# Reshaping a nanobody against a BrnT family toxin

The target is a bacterial BrnT family toxin: MMNWAQIAGFDWNEGNSRKNSEKHSVGQSEAEAIFFNEPLLVLEDSKHSQTEARLHALGETDDARLLHITFTLRHNDTLIRVISARDMHRKERAVYEQVKKDS

The starting nanobody, numbered sequentially along its chain, is: QVQLVESGGGLVQAGGSLRLSCAASGSSISTYVMGWYRQAPGKQRELVAAITVDGGTGYGDFVKGRFTISRGNAKNTVYLQMNSLSVEDTAVYYCAAKEGTRPPAPYQYWGQGTQVTVSS

This is the structural model for those sequences.
């Protein structure tokens, strides 16, 4: 279970910042924005139980762009490390938009 | 409302150390997540260090064990001890504060910054 009150920021370097900007046209600030907006859907990926748990977020930017973000937590779960950020696929968008209607 | 004022910046030679202070007023920092960010000309502002209400700490990847964030709640002040400085650490350093909420909030309160310049 994530303790959102312990989240103090984001862990960026050249590797994850450039990758997402170049491949999916998702800026660093844009990716961060979905974590500040509601609703935010978060699922844990049990297939990656090696050294770091991976999580998946569905959320909305300040400009209503719908993103899927794969991330992990660093530094005793204080920092979010974005692994990849992309637009939602059709099925993900449908799920997300239903949650928006119910909220 | 909390107001933040940084101090302790200056000129230092590579390999040297500095200790930055962030004095807070208006509210106690004991209930805030506190952070240090930096920004060099032409670069994006980046997280240097953060400390949670419960004392958990996180550091930007580039820190590599050289910096330590701490808080002195009795003095309503947050510190950044910076050791083994290099030219790449040259930047304006900002103190920031936010509430620990669900969902996470962005940092709401920012200081004006203190310049750190590392000479080779």
């Amino acid at each position: 279970m994530m303790n959102w009150a312990q989240i103090a920021g984001f862990d960026w370097n050249e590797g994850n910042s450039r990758k997402n900007s170049e491949k999916h046209s998702v800026g660093q600030s844009e990716a961060e924005a979905i974590f500040f907006n509601e609703p935010l859907l978060v699922l844990e990926d049990s297939k990656h139980s090696q050294t770091e748990a991976r999580l998946h977020a569905l959320g909305e930017t300040d400009d209503a762009r719908l993103l899927h973000i794969t991330f992990t937590l660093r530094h005793n779960d204080t920092l979010i490390r974005v692994i990849s950020a992309r637009d939602m696929h059709r099925k993900e968008r449908a799920v997300y938009e239903q949650v928006k209607k119910d909220s | 409302q909390v107001q933040l004022v940084e101090s302790g910046g200056g000129l230092v030679q590579a390999g040297g150390s500095l200790r930055l202070s962030c004095a807070a007023s208006g509210s106690s920092i004991s209930t805030y997540v506190m952070g240090w960010y930096r920004q060099a000309p032409g670069k994006q502002r980046e997280l240097v260090a953060a400390i949670t209400v419960d004392g958990g700490t996180g550091y930007g990847d580039f820190v590599k064990g050289r910096f330590t964030i701490s808080r002195g709640n009795a003095k309503n002040t947050v510190y950044l001890q910076m050791n083994s400085l290099s030219v790449e650490d040259t930047a304006v350093y900002y103190c920031a504060a936010k509430e620990g909420t669900r969902p996470p909030a962005p940092y709401q309160y920012w200081g004006q910054g203190t310049q750190v310049t590392v000479s080779s």

All structures and outcomes here are computed predictions, not measurements.

## CDR2 and the tip of CDR3

What happens when the nanobody takes Asp54Leu and Pro104Trp together? In CDR2, Asp54 hydrogen-bonds to target Gln6, while in CDR3, Pro104 rests against target Trp4, Ile7 and Phe36. The pair is predicted to destabilize the complex greatly, and no reliable binding mode emerges. The lost polar group or the bulky indole could be responsible.

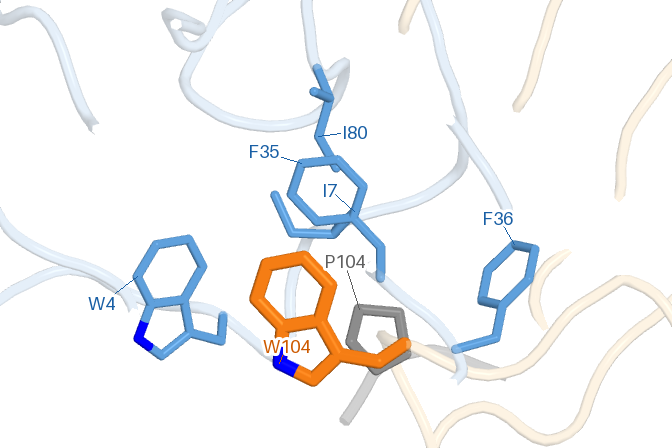
Pro104Trp is shown with the old side chain gray, the new one orange, and target Trp4, Ile7, Phe35, Phe36 and Ile80 blue. Each close-up shows one of several predicted models, with close polar atoms joined by dashes; the text counts only contacts that most of the models share.

CDR2's Gly56 only grazes target Thr78, so what does Gly56Lys do? This mutant outperforms the start in silico and becomes the parent sequence, on which further replacements are made. Lys56 packs against target Thr78, and framework Asp61 gains a contact with target Asn13. Lysine's long chain probably covers surface that glycine cannot reach.

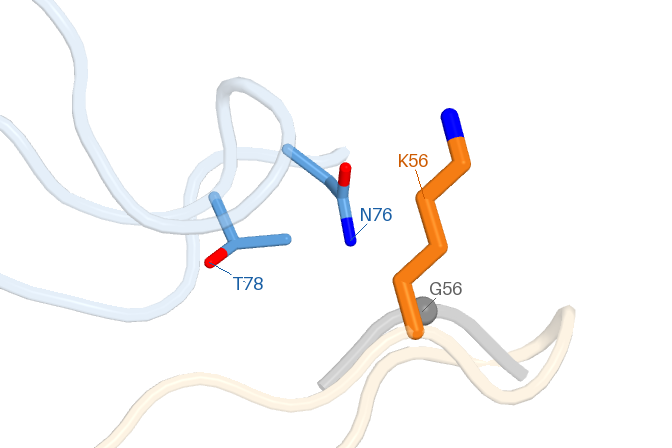
Gly56Lys appears beside target Asn76 and Thr78.

How does Thr52Tyr fare with Pro104Val? CDR2's Thr52 hydrogen-bonds to target Gln6 and touches target Thr78, while Pro104 occupies its hydrophobic patch. The mutant underperforms badly in silico and cannot be placed with confidence. Tyrosine may crowd its neighbors, or valine may alter the bend of CDR3.

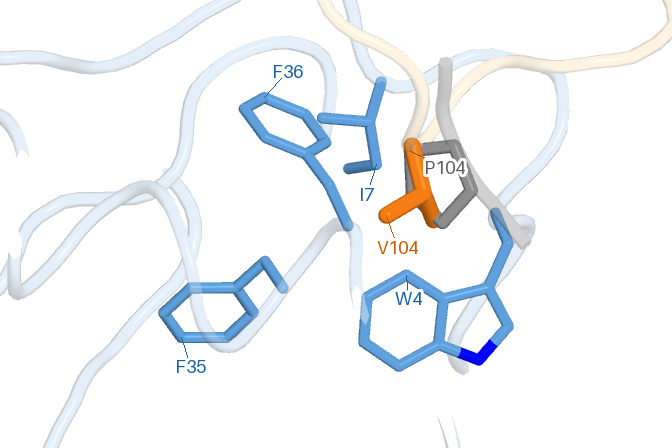
Pro104Val, laid onto the earlier design's pose, is shown with target Trp4, Ile7, Phe35 and Phe36.

What about Pro104Gly alone, at that same contact with target Trp4, Ile7 and Phe36? It is predicted to destabilize the complex severely, leaving no dependable arrangement. Glycine removes both a nonpolar ring and a backbone restraint, so proline plausibly supplies packing, loop shape or both.

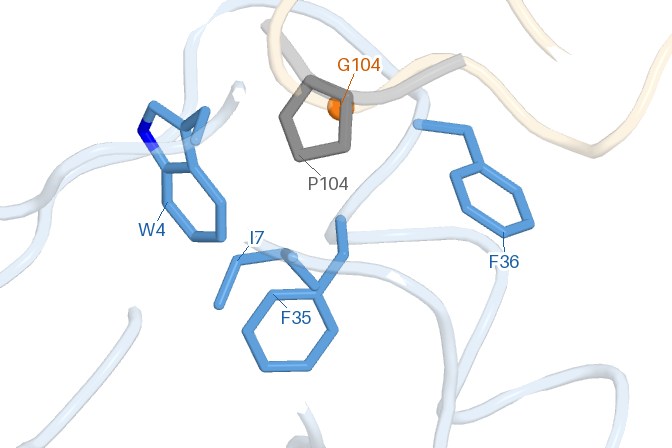
Pro104Gly faces target Trp4, Ile7, Phe35 and Phe36.

CDR2's Gly58 skims target His75, Thr78 and Leu79, and CDR3's Pro106 leans on target Phe36. What follows from Gly58Ala with Pro106Leu? The mutant falls far below the parent sequence in silico, and its docking is uncertain. Both replacements add bulk and change backbone preferences, so either could be at fault.

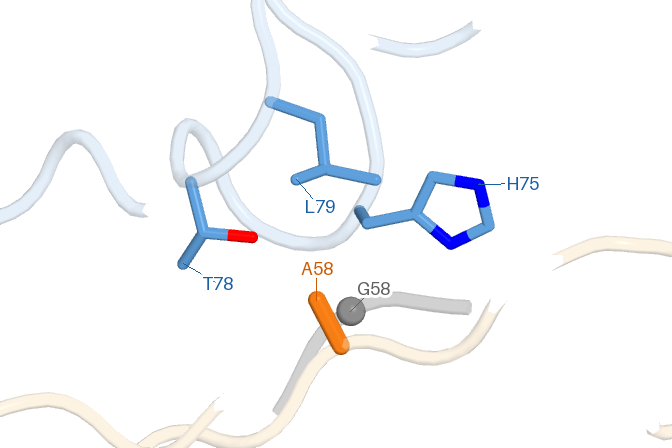
Gly58Ala, from the double mutant, is shown with target His75, Thr78 and Leu79.

And if Gly58Ala is made by itself, beside those same three target residues? It underperforms in silico too, though less steeply. Ala58 now packs against target His75 and Leu79, but its methyl may hold apart surfaces that glycine lets approach. The gap between the two mutants suggests that Pro106Leu carries an additional cost.

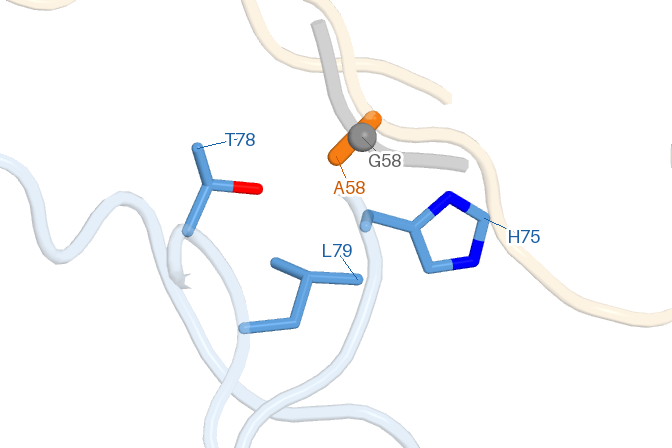
Gly58Ala alone is shown with target His75, Thr78 and Leu79.

## CDR3 along the target's N-terminal stretch and Phe36

The nanobody's Lys98 hydrogen-bonds to the backbone of target Ile7 and lies against target Ala8, while CDR2's Val53 brushes target Gln6. Where do Val53Thr and Lys98Glu lead? They are predicted to destabilize the complex sharply, and no convincing pose remains. Glutamate may sit poorly near a backbone carbonyl, although Val53Thr could contribute.

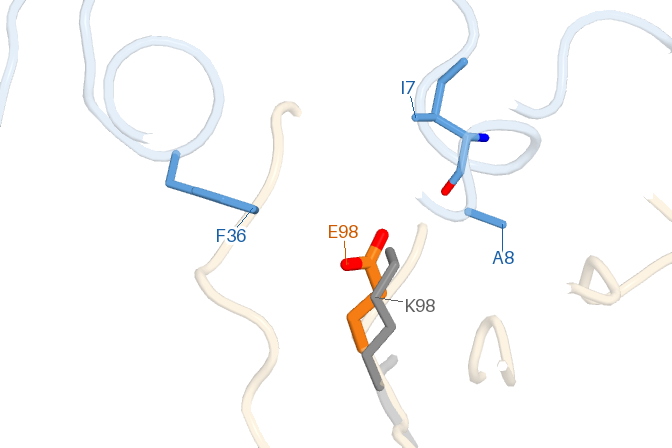
Lys98Glu is drawn with target Ile7, Ala8 and Phe36.

What if Lys98Phe puts an aromatic ring beside target Ile7 and Ala8 instead? Predicted stability is essentially unchanged, and the parent sequence keeps lysine. Phe98 still touches target Ala8 but lacks the hydrogen bond. The nanobody's Asp61 trades target Asn13 for a salt bridge with target Arg74, while its Thr52 and Arg102 lose their packing against target Thr78 and Trp4, respectively. A positive charge at 98 thus seems dispensable, though these shifts may offset one another.

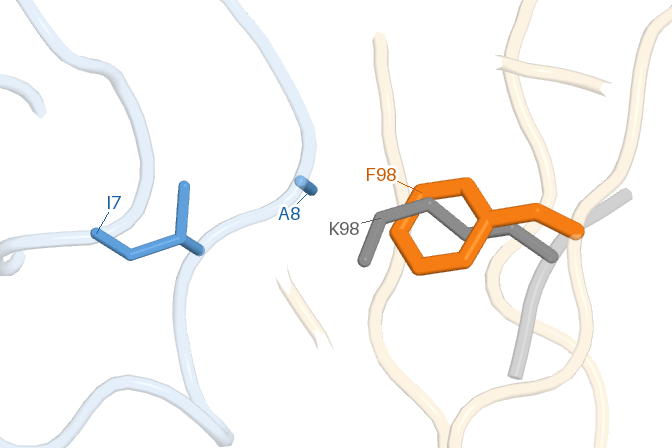
Lys98Phe lies next to target Ile7 and Ala8.

How do Thr101Tyr and Pro106Val work together? Thr101 hardly meets target Trp4 and Ala5, whereas Pro106 sits on target Phe36. In silico the mutant underperforms by a wide margin, with no trustworthy placement. Both mutants lacking Pro106 fare poorly, hinting that its ring suits the aromatic surface, but neither changes it alone.

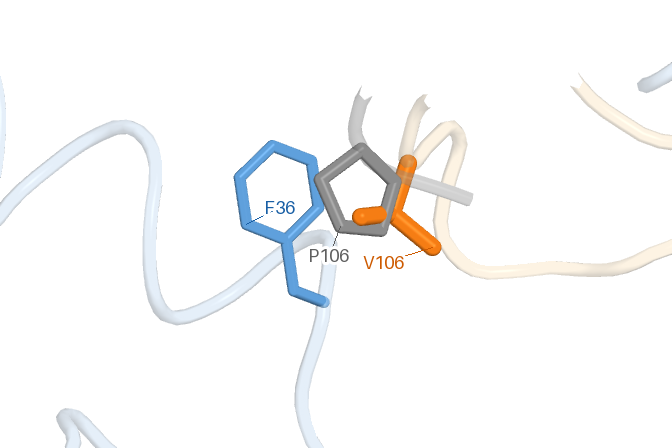
Pro106Val is shown against target Phe36.

The nanobody's Tyr107 packs against target Ala8 and hydrogen-bonds to its backbone. What does Tyr107Phe do? It is predicted to destabilize the complex greatly, and the binding geometry becomes uncertain. Because only a hydroxyl is removed, that hydrogen bond is probably an important anchor.

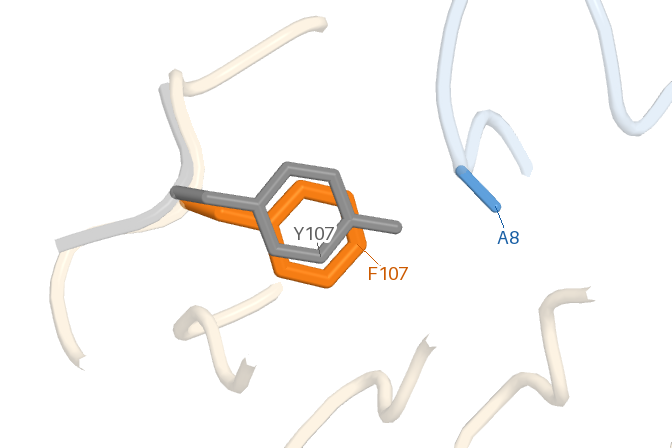
Tyr107Phe appears with target Ala8.

Nearby, CDR3's Ala105 makes only glancing contact with target Phe36. How does Ala105Trp compare? This mutant heavily underperforms in silico and finds no well-defined pose. Aromatic rings can pack well together, but there may be no room here for an indole.

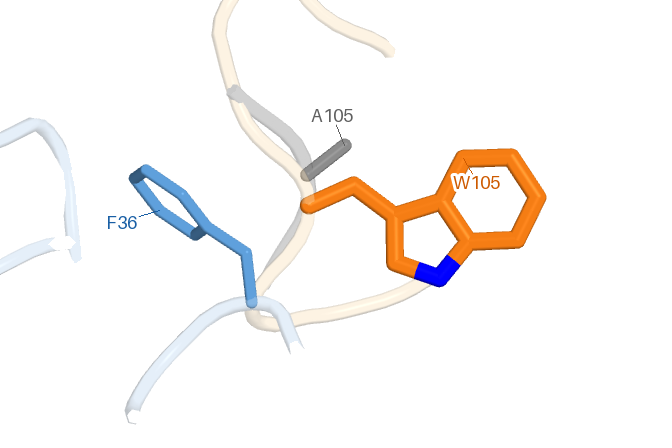
Ala105Trp is drawn beside target Phe36.

## CDR2 beside target His75 to Leu79

The nanobody's Lys56 lies along target Thr78, so what comes of Lys56Gln? The replacement is predicted to destabilize the complex. Gln56 hydrogen-bonds to target Asn76, but the packing against target Thr78 goes, as does the contact between framework Asp61 and target Asn13. Lysine beats both glycine and glutamine, perhaps through its reach or its charge.

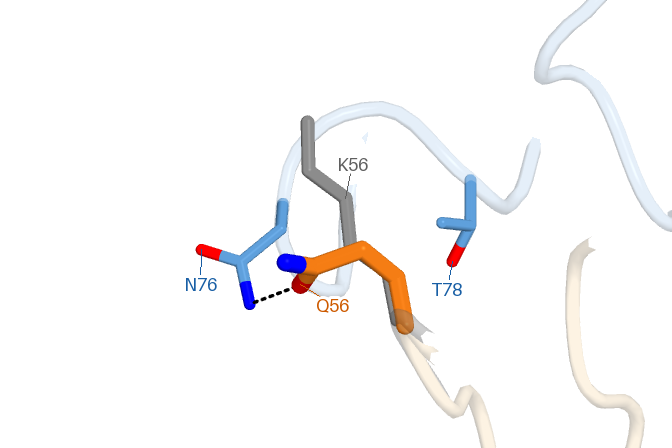
Lys56Gln is shown near target Asn76 and Thr78.

What about Thr57Asn with Gly58Asn? Both original residues lightly touch target His75 and Thr78, and Gly58 also borders target Leu79. The mutant underperforms severely in silico, without a credible docked arrangement. Crowding at 58 would agree with the alanine result, although Thr57Asn may share the blame.

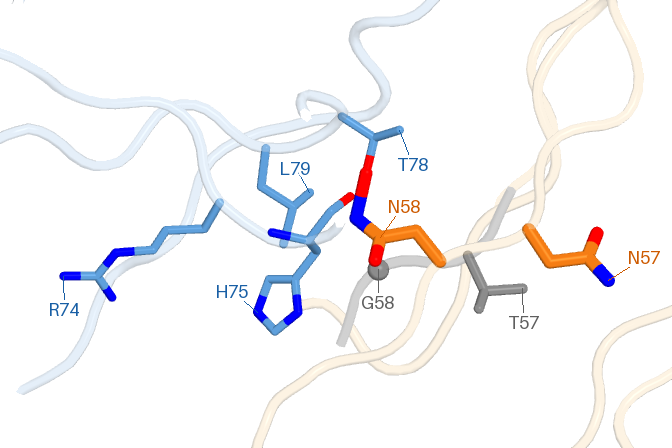
Gly58Asn and Thr57Asn appear with target Arg74, His75, Thr78 and Leu79.

## Both loops, from target Trp4 across to Leu79

CDR3's Gly100 scarcely reaches target Ala5. What is the effect of Gly100Pro? It is predicted to stabilize the complex and joins Lys56 in the parent sequence. Pro100 packs against target Ala5. The nanobody's Val53 also gains a backbone hydrogen bond to target Gln6, while its Arg102 hydrogen-bonds to target Asn3 and meets target Ala5. Proline probably adds surface while holding the loop in a suitable shape.

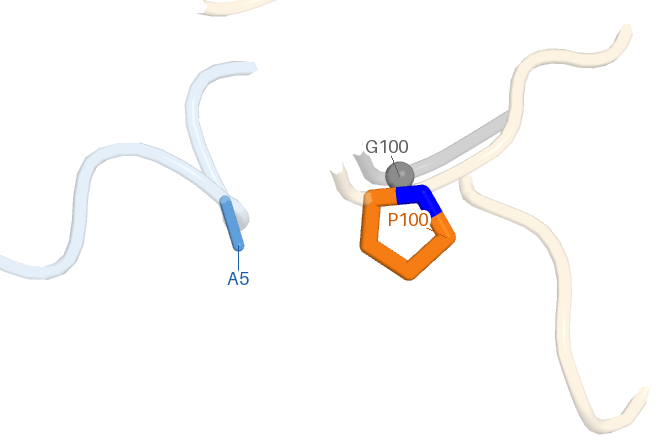
Gly100Pro sits beside target Ala5.

How do Thr52Val and Arg102Thr fare? By now Thr52 packs against target Gln6 and Thr78 without a hydrogen bond, while Arg102 bonds to target Asn3 and touches target Trp4 and Ala5. The mutant outperforms in silico, and both replacements enter the parent sequence. Val52 keeps threonine's contacts, and Thr102 retains only target Trp4. Valine may suit a site where the hydroxyl has no target partner, but the contacts do not explain the gain, and neither replacement can be credited alone.

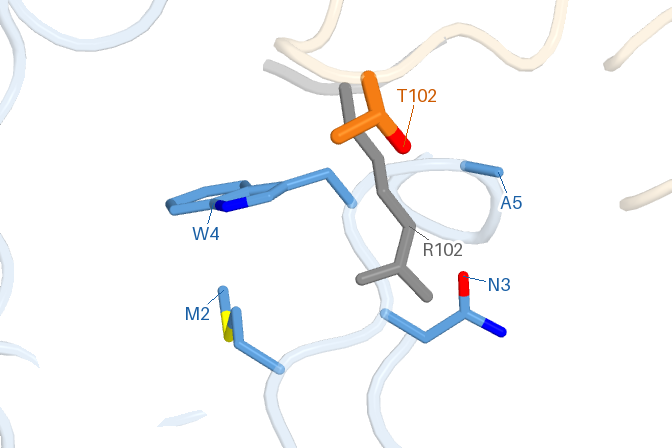
Arg102Thr is shown with target Met2, Asn3, Trp4 and Ala5.

The nanobody's Thr57 skirts target His75, Asn76 and Thr78, and its Thr102 rests on target Trp4. What do Thr57Asn and Thr102Trp bring? Together they are predicted to destabilize the complex. Asn57 stays peripheral, while Trp102 touches target Trp4, Leu40 and Val42, and the nanobody's Pro104 loses its contact with target Trp4. The indole may displace the loop, though an effect of Asn57 cannot be excluded.

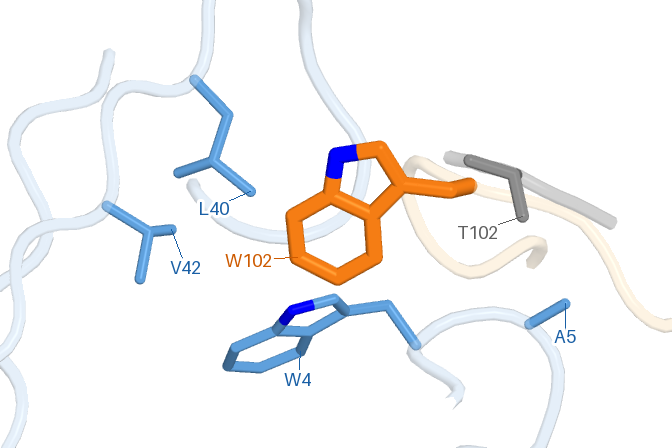
Thr102Trp is drawn with target Trp4, Ala5, Leu40 and Val42.

In the current parent sequence, Pro104 packs only against target Trp4. What happens with Pro104Asn? The mutant underperforms in silico, even though Asn104 touches target Trp4, Ile7 and Phe36. A polar amide is probably a poor match for this hydrophobic patch, and, like every other replacement tried here, it lacks proline's backbone restraint.

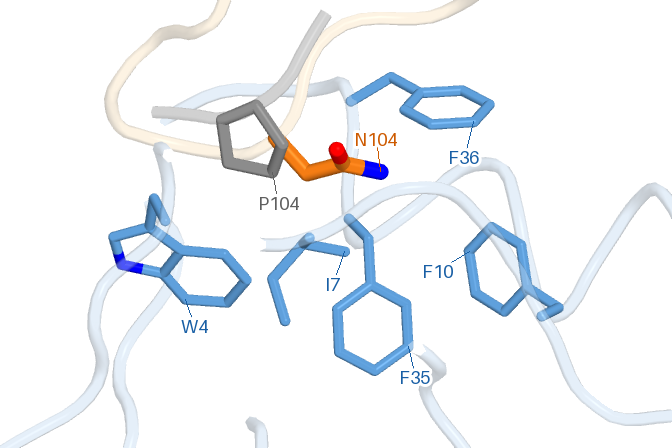
Pro104Asn appears among target Trp4, Ile7, Phe10, Phe35 and Phe36.

What of Gly58Lys with Ala105Gly, where Gly58 skims target His75, Thr78 and Leu79 and Ala105 grazes target Phe36? The pair is predicted to destabilize the complex greatly, and its placement is unreliable. Lysine may crowd position 58, while glycine may loosen CDR3.

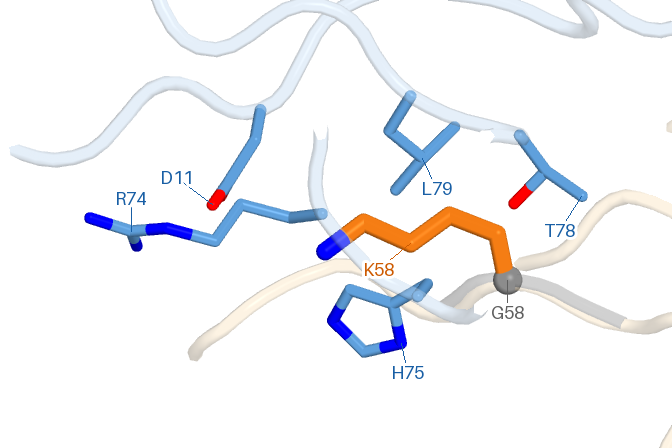
Gly58Lys, laid onto the earlier design's pose, is shown with target Asp11, Arg74, His75, Thr78 and Leu79.

## The whole interface

The best design carries Thr52Val, Gly56Lys, Gly100Pro and Arg102Thr. It far outperforms the start in silico, and its interface is predicted with moderate confidence.

Its sequence is: QVQLVESGGGLVQAGGSLRLSCAASGSSISTYVMGWYRQAPGKQRELVAAIVVDGKTGYGDFVKGRFTISRGNAKNTVYLQMNSLSVEDTAVYYCAAKEPTTPPAPYQYWGQGTQVTVSS

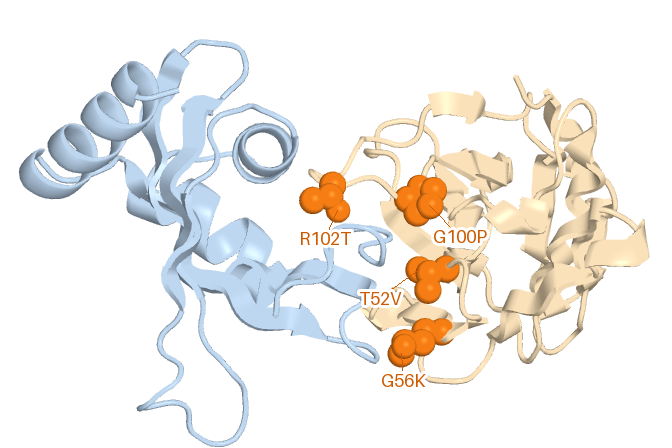
The final complex shows the target in pale blue and the nanobody in pale orange, with side chains that differ from the start as orange spheres.

So what does this target want from a binder? The predictions favor a proline-rich CDR3, with Pro100 on target Ala5, Pro104 on target Trp4 and Pro106 on target Phe36, anchored by the Tyr107 hydroxyl at the backbone of target Ala8. Position 98 accepts lysine or phenylalanine. In CDR2, they favor a long lysine at 56 against target Asn76 and Thr78, and glycine at 58. Compact Val52 and Thr102 are favored as a pair. Hydrogen bonds from Asp54 to target Gln6 and from Tyr59 to target His75 persist, though neither is tested alone.

The predictions disfavor replacing Pro104, removing the Tyr107 hydroxyl, adding a side chain at 58 or placing tryptophan at 105. Glutamate at 98, large aromatics at 52 or 102 and the loss of Pro106 also look unfavorable, but only on the evidence of double mutants. Extra contacts alone do not ensure better predicted binding, which appears to depend as much on the shape of the loops.